Mutations in a minibinder against a winged helix-turn-helix protein

The target was a winged helix-turn-helix domain-containing protein from Alphaproteobacteria.

Target sequence: MGLVTPLGQIVLAHETEFSLGGLRVCPSRREVIARGGRQLLQPRIMQVLVALARRRGEVVSHDELIATCWDGYAVSDDAIHRCIARLRRLSEAHGGFTLETVARVGYQLTESIVAAGGGPSTDGPGDQLPWEWFPQ

Starting binder sequence: PSDADVILEALRRANQPMDVFDYMALKVKSKRMKKEAKKIIKEIDDIDDLEELIRKQLRLLKELLDKFGFSKEVKELAKEAAKELVKRIKAQQ

Backbone model:
Amino acid sequence: MGLVTPLGQIVLAHETEFSLGGLRVCPSRREVIARGGRQLLQPRIMQVLVALARRRGEVVSHDELIATCWDGYAVSDDAIHRCIARLRRLSEAHGGFTLETVARVGYQLTESIVAAGGGPSTDGPGDQLPWEWFPQ
Amino acid sequence: PSDADVILEALRRANQPMDVFDYMALKVKSKRMKKEAKKIIKEIDDIDDLEELIRKQLRLLKELLDKFGFSKEVKELAKEAAKELVKRIKAQQ
Repeated sequence: MGLVTPLGQIVLAHETEFSLGGLRVCPSRREVIARGGRQLLQPRIMQVLVALARRRGEVVSHDELIATCWDGYAVSDDAIHRCIARLRRLSEAHGGFTLETVARVGYQLTESIVAAGGGPSTDGPGDQLPWEWFPQ
Repeated sequence: PSDADVILEALRRANQPMDVFDYMALKVKSKRMKKEAKKIIKEIDDIDDLEELIRKQLRLLKELLDKFGFSKEVKELAKEAAKELVKRIKAQQ
């Protein structure tokens, strides 16, 4: 982990890249590199990913997400839920982690390590559409 | 606080484009303006390219200020606050 602002907002430019299961997360470029290609994330969504990943295996409270991602700025649960939903879609598409909502407490990111010899299948029809050459 | 004060506070406290509209959707008193802020959020929520997100955020903010008839003074204060917001966003890059 690069420079970390204690109890303050995550500064993406100061975060070093890291692995998360089969994903390579590059916070300063707001980029997640997966087997099927790369995906950009809005800065807020990347901040939430970093906050959860630095605490992988642990429950991160709503208050901690607000402090580390929104710098304590007042935000509704809808803003947090949108970020969590985007991250769930990322993991559903590319693996690397799971997200669990812990009712009335927060969210828990768990790293999904690719099983030996049984790696993710890429032969499905949807898996054959590389992100980079079908711009949306 | 007036809805103008809420918008100016949102701009001064934000450091990402979505912050402004999230704060407005939470704090403005006008139900119509809350709905407009939520509509804007939906329009830009899936924009991942930061330069595109900033440009669209600024355009939609200006359109909102025009639509709700804010004074020239409020619009100028919002413009200056938005310029400082863009500087903060880019300094994090």

All structures and binding outcomes described here were predicted by computer, and none was measured.

The first step was E80K, and its predicted outcome was no real change in binding. Neither glutamate nor lysine at this position in the binder's fifth helix held a steady contact with the target, which probably explains why reversing the charge mattered so little. Binder Asp48 lost its hydrogen bond to the backbone of target Gln42 at no evident cost. The starting design remained the running best.

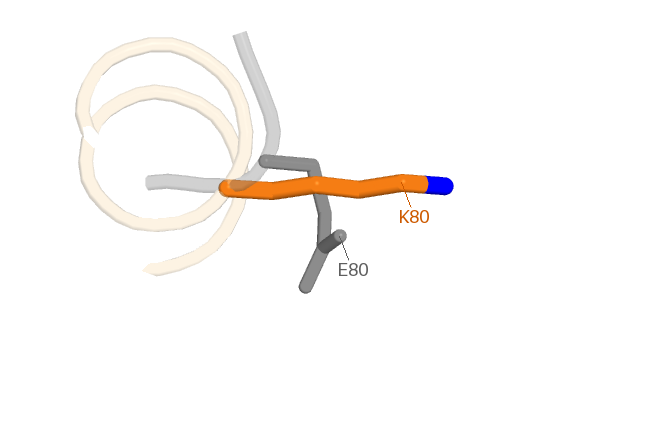
E80K, with no target residue near enough to draw; close-ups show the old side chain in gray, the new one in orange and target residues in blue. In every panel, a dashed line is a polar contact in that particular model; a bond that most other predictions lack is treated as absent in the text.

The D19E variant came next, and the computed verdict was strongly detrimental. Asp19, in the binder's second helix, had formed a salt bridge with target Arg44. With glutamate, the binder could not be placed reliably on the target, so there were no new contacts to interpret. Since the charge was unchanged, the site may have had trouble accommodating the longer side chain.

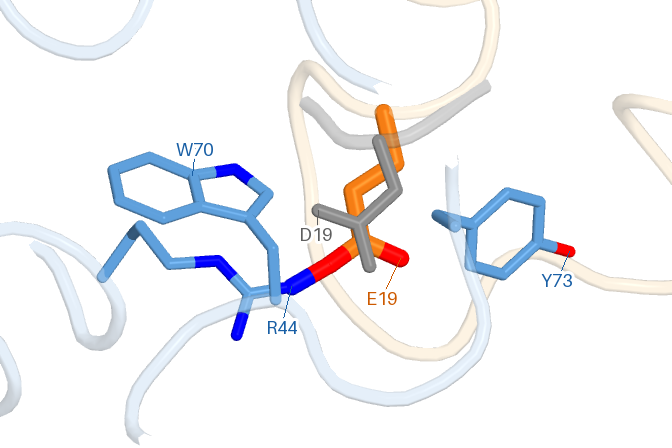
D19E beside target Arg44, Trp70 and Tyr73.

Predicted affinity after D46E+D48F stood far below that of the running best. Both positions lay in the loop between the binder's third and fourth helices. Glu46 made salt bridges with target Arg86 and Arg89. Phe48 lay against target Leu40 and Arg86 and made a backbone hydrogen bond to target Arg30, but could not keep the aspartate's salt bridge to Arg86. Binder Leu50 and Gln93 also lost hold of target Arg30. The new ion pairs apparently did not compensate, though the mutations' separate effects were unresolved.

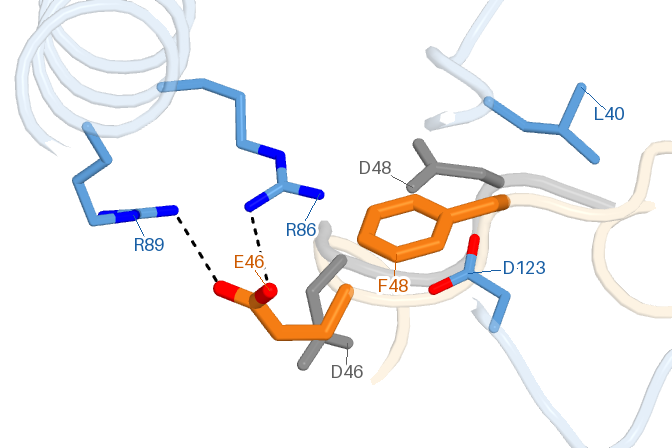
D46E+D48F with target Leu40, Arg86, Arg89 and Asp123, the old binder overlaid on the new pose.

N15F was flagged in the prediction as probably looser than the running best. Asn15, in the loop after the binder's first helix, had hydrogen-bonded to target Gln9 and Arg44. The phenyl ring could not make those bonds and found no lasting contact in exchange, suggesting that this spot needed a polar group. The bond from binder Asp48 to the target's Gln42 backbone also disappeared.

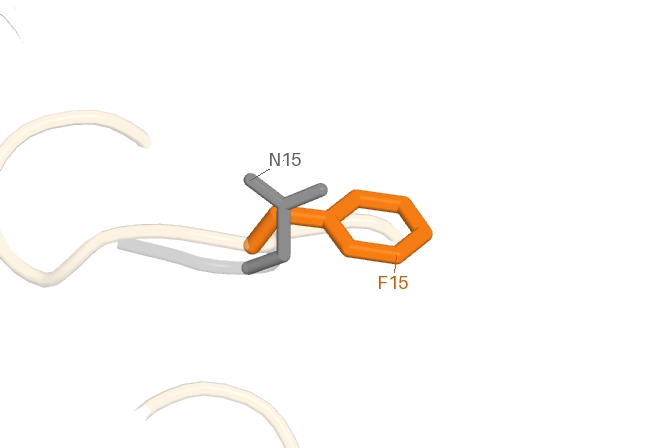
N15F, with the old binder overlaid on the new pose and no target residue near enough to draw.

The D48L variant was built from the running best and was modelled as the weaker binder. Binder Asp48 had touched target Leu40 and Leu41, bonded to the Gln42 backbone and paired with Arg86. In a shifted pose, leucine kept only the Leu40 contact and added a backbone hydrogen bond to target Arg30. Despite the target's nearby leucines, an acid facing Arg86 seemed worth more than a hydrophobic side chain.

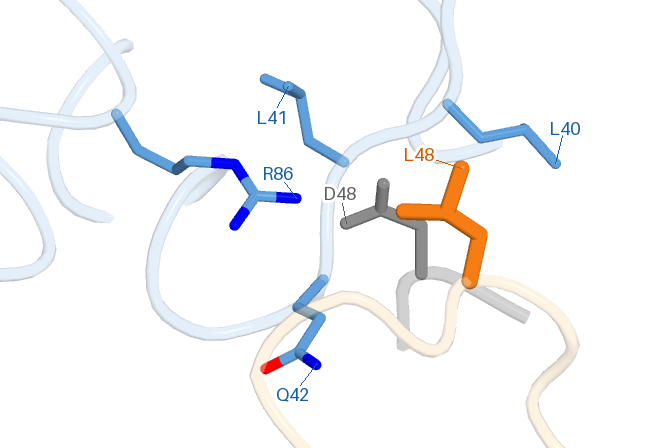
D48L among target Leu40, Leu41, Gln42 and Arg86.

With L26S, predicted binding stayed put. Leu26, in the binder's second helix, had rested against target Ala74 and Val75, whereas the small, polar serine only grazed target Ser76. The pose moved, bringing binder Asp22 against target Ala79 and giving binder Asp48 a backbone bond to target Arg30, while other contacts of Asp48 and binder Leu50 lapsed. These changes may have roughly cancelled, and leucine was retained.

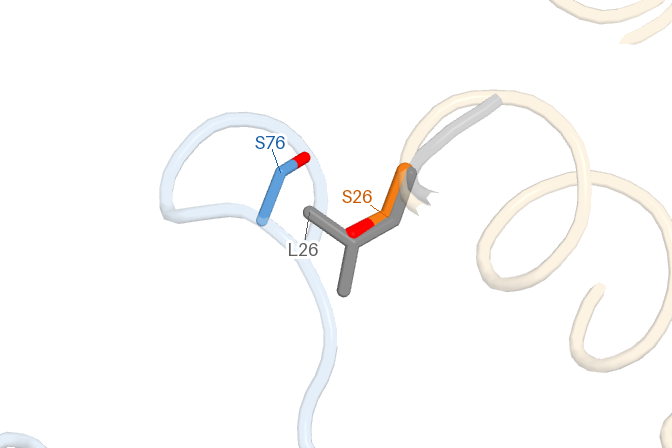
L26S near target Ser76, the old binder overlaid on the new pose.

The predicted outcome of D48L+Q93R was a large loss of binding. Binder Leu48 again touched target Leu40 without the salt bridge to Arg86, although binder Asp45 now paired with that arginine. At the binder's C-terminus, Gln93 had hydrogen-bonded to target Arg30, but Arg93 found no stable partner. Binder Leu50 also came away from target Arg30 and Pro43. The loss exceeded that of D48L alone, suggesting added harm from Q93R, perhaps through repulsion between arginines.

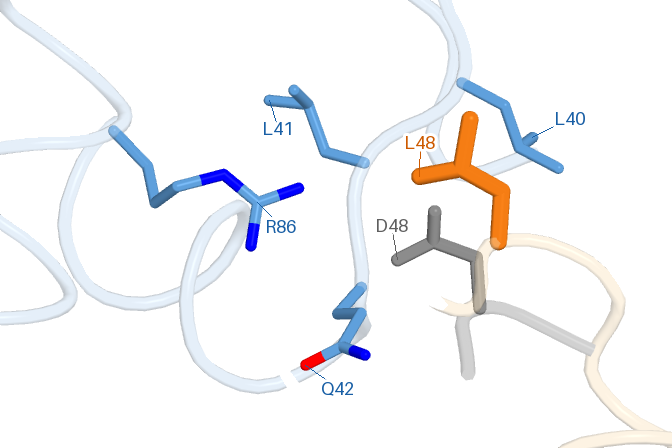
The D48L mutation of this pair, with target Leu40, Leu41, Gln42 and Arg86.

For M18D+I41F, the computed verdict was detrimental. Met18, in the binder's second helix, had only brushed target Gln42 and Arg82, while Asp18 formed a salt bridge with Arg82. In the binder's third helix, Phe41 kept the isoleucine's contact with that arginine and also reached target Ala79. The pose shifted, and binder Asp22 traded its own Arg82 salt bridge for hydrogen bonds to target Ser76. The new acid may have displaced a more useful pairing, but the bulky ring could also have been responsible.

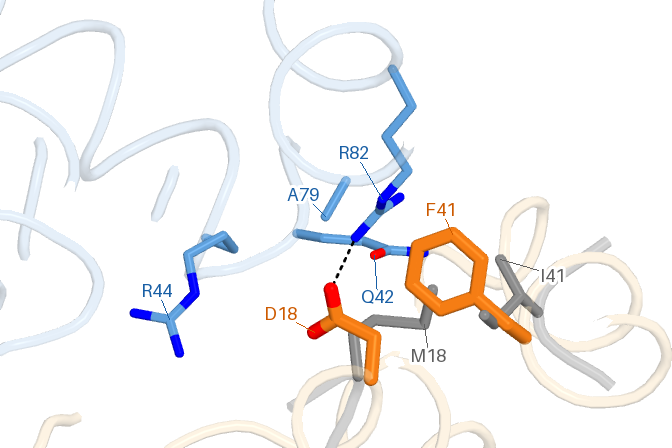
M18D+I41F with target Gln42, Arg44, Ala79 and Arg82.

Predicted affinity after D46G stood above that of the running best. Binder Asp46 had made only glancing contact with target Gln42 and Arg86, and glycine scarcely met Gln42. Nearby, binder Asp48 gained a backbone hydrogen bond to target Arg30 while releasing target Leu41 and the Gln42 backbone. That exchange had also accompanied L26S without a net benefit, so the gain may instead have come from glycine's backbone freedom easing the loop into place. D46G was carried forward.

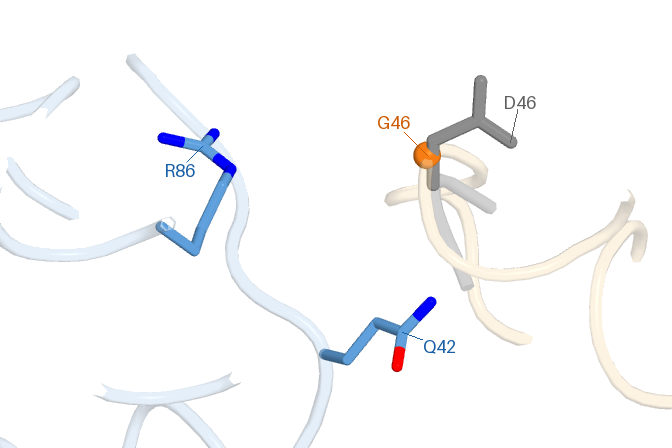
D46G beside target Gln42 and Arg86.

R13K was flagged as probably looser than the new running best in the prediction. In the binder's first helix, lysine lay against target Tyr73 as arginine had, although the pose shifted. The contacts did not explain the loss. Possibly arginine's flat guanidinium group suited the aromatic ring better.

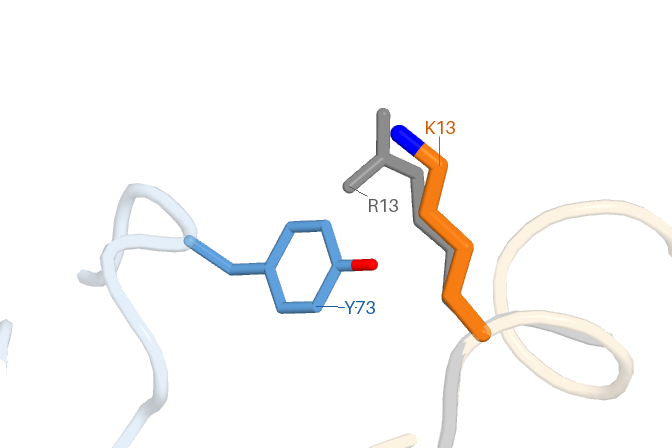
R13K against target Tyr73, the old binder overlaid on the new pose.

The I44L variant, built from the running best, was modelled as the stronger binder. This residue in the binder's third helix hydrogen-bonded to target Gln42 through its backbone both before and after. The pose shifted, and binder Asp48 lost its backbone bond to target Arg30. No new contact accounted for the gain, though leucine's different branching may have seated the helix better. I44L joined D46G in the running best.

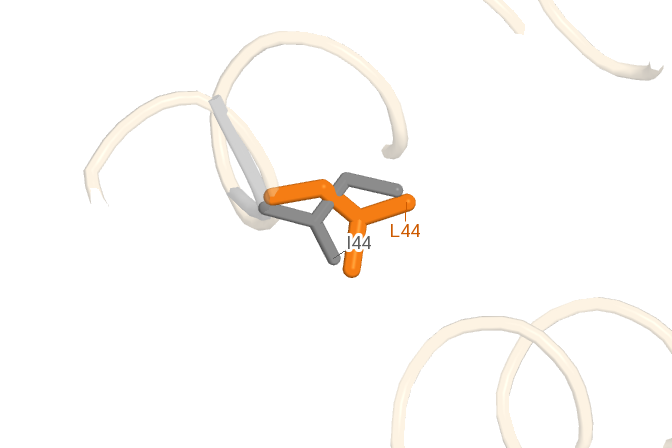
I44L, with the old binder overlaid on the new pose and no target residue within drawing range.

With M18Y+L65M, predicted binding went down sharply. Binder Tyr18 pressed against target Gln42 and hydrogen-bonded to it, where methionine had hardly made contact. In the binder's fourth helix, Met65 lost the leucine's faint touch on target Trp133. Meanwhile, binder Asp45 lost its packing and salt bridge with target Arg82. That disruption plausibly outweighed the new bond, but neither mutation was tested alone.

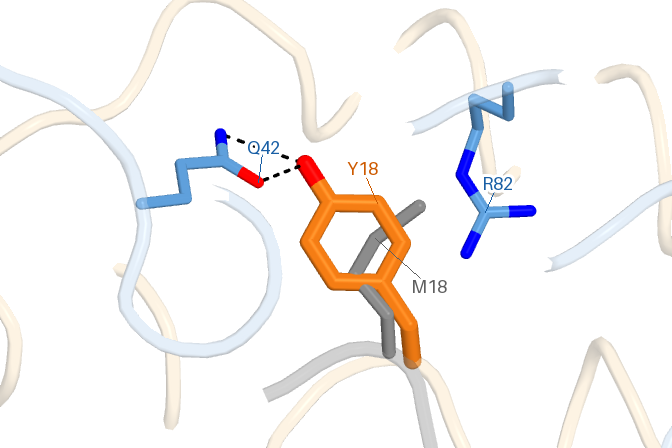
M18Y with target Gln42 and Arg82.

The predicted outcome of Q16D+M24I was a gain in binding. Gln16, in the binder's first loop, had leaned on target Pro43 and Arg44. Asp16 stayed against Arg44 and hydrogen-bonded to its backbone, a role well suited to a short carboxylate near the start of a target helix. Position 24, in the binder's second helix, had no persistent target contact with either side chain. The contacts pointed to Asp16, though no variant isolated it, and both mutations were carried forward.

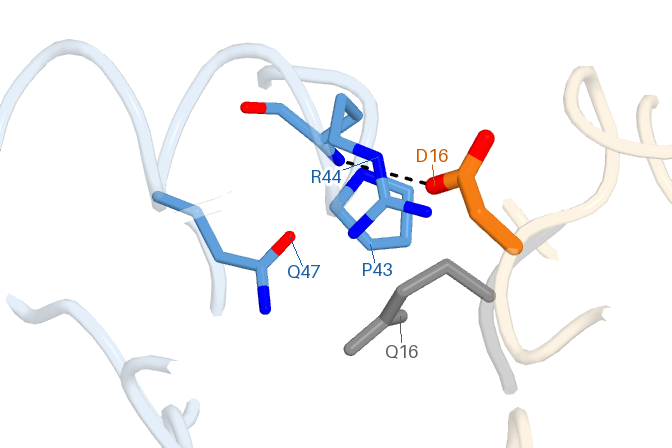
Q16D with target Pro43, Arg44 and Gln47.

The computed verdict on N15V was detrimental. Binder Val15 merely skimmed target Gln9 and Arg44, to which asparagine had hydrogen-bonded. Both a large and a small nonpolar residue had now fared worse here, making the missing amide a likelier cause than size.

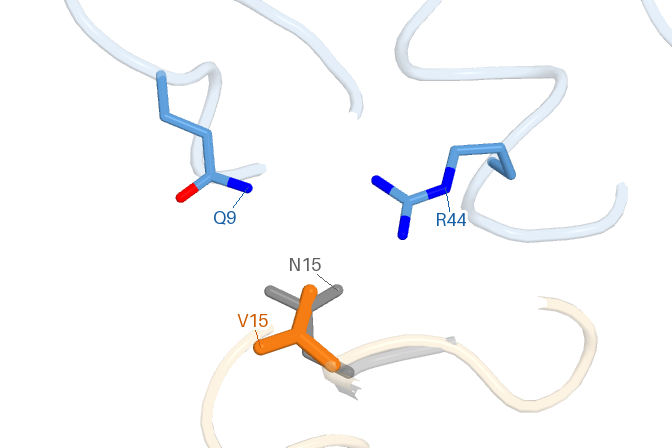
N15V beside target Gln9 and Arg44.

Predicted affinity after L61F stood level with that of the running best. Leu61, in the binder's fourth helix, had been just within reach of target Trp133, and phenylalanine made no steady contact. With no aromatic pairing formed, there seemed little to gain or lose, and the mutation was not kept.

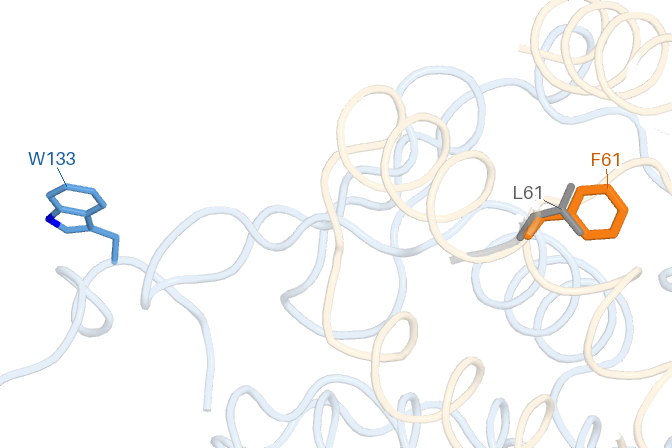
L61F near target Trp133.

L50E+L58V was flagged in the prediction as probably much looser than the running best. In the binder's fourth helix, Leu50 had nestled against target Arg30 and Pro43. Glu50 instead formed a salt bridge with Arg30 and touched target Leu40 and Gln42, while Val58 lost a marginal contact with target Leu129. The pose shifted, binder Asn15 exchanged its hydrogen bonds to target Gln9 and Arg44 for a bond to Gln47, and binder Asp16 stopped packing against Arg44. The new ion pair apparently could not pay for this rearrangement, whichever mutation caused it.

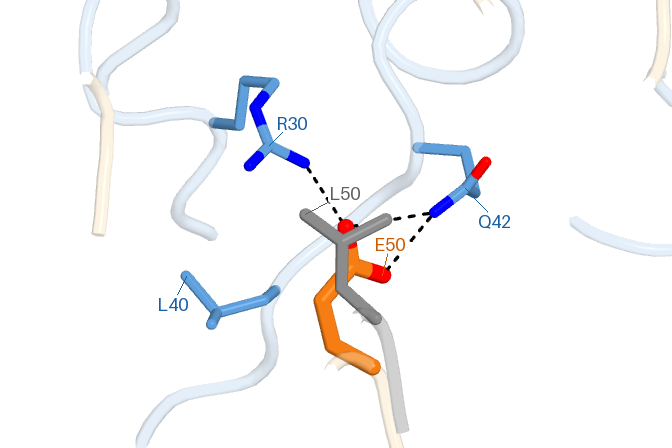
L50E with target Arg30, Leu40 and Gln42, the old binder overlaid on the new pose.

With D22V, predicted binding fell steeply. Asp22, in the binder's second helix, had made a salt bridge with target Arg82. Valine settled against target Val75 and Ala79 instead, and binder Asp48 regained its backbone bond to target Arg30. Hydrophobic contact appeared to be a poor substitute for pairing with the arginine.

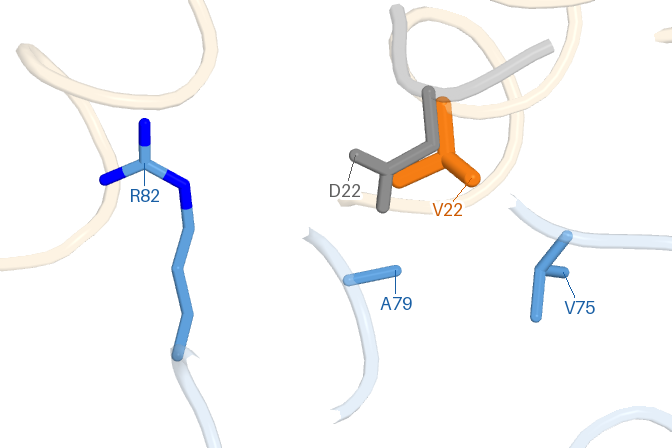
D22V among target Val75, Ala79 and Arg82.

The best design overall carried Q16D+M24I+I44L+D46G. It was predicted to bind far better than the start, with a confidently modelled interface.

Final binder sequence: PSDADVILEALRRANDPMDVFDYIALKVKSKRMKKEAKKIIKELDGIDDLEELIRKQLRLLKELLDKFGFSKEVKELAKEAAKELVKRIKAQQ

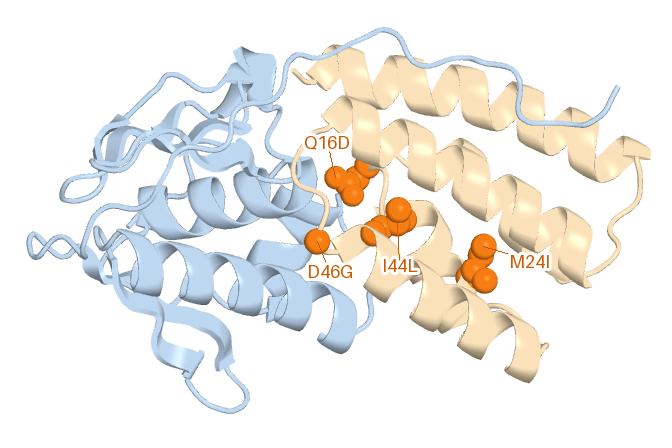
The whole final complex, with the target in pale blue, the binder in pale orange and side chains that differ from the start as orange spheres.

The predictions favored a binder that met the target's arginines with short acidic side chains: Asp19 for target Arg44, Asp22 for target Arg82 and Asp48 for target Arg86. They also favored hydrogen-bonding groups in the binder's first loop, with Asn15 reaching target Gln9 and Arg44 and, less certainly, Asp16 meeting the Arg44 backbone. Target Gln42 was held by the backbone of binder residues 44, 45 and 47, a stretch that did best with leucine at 44 and glycine at 46. Arginine was preferred to lysine at binder position 13, against target Tyr73. Nonpolar Leu50 and polar Gln93 on the binder looked worth keeping beside target Arg30, although each was changed only alongside another mutation.

In the final model, the binder's fourth and fifth helices also lay against target Gly126, Leu129, Pro130, Trp133 and Phe134, but no step established the value of those contacts. Binder positions 26, 61 and 80 tolerated the substitutions tried. The predictions argued against lengthening binder Asp19, against putting nonpolar residues at binder positions 15, 22 or 48, and against accepting a new contact at the expense of the established ones around the target's arginines.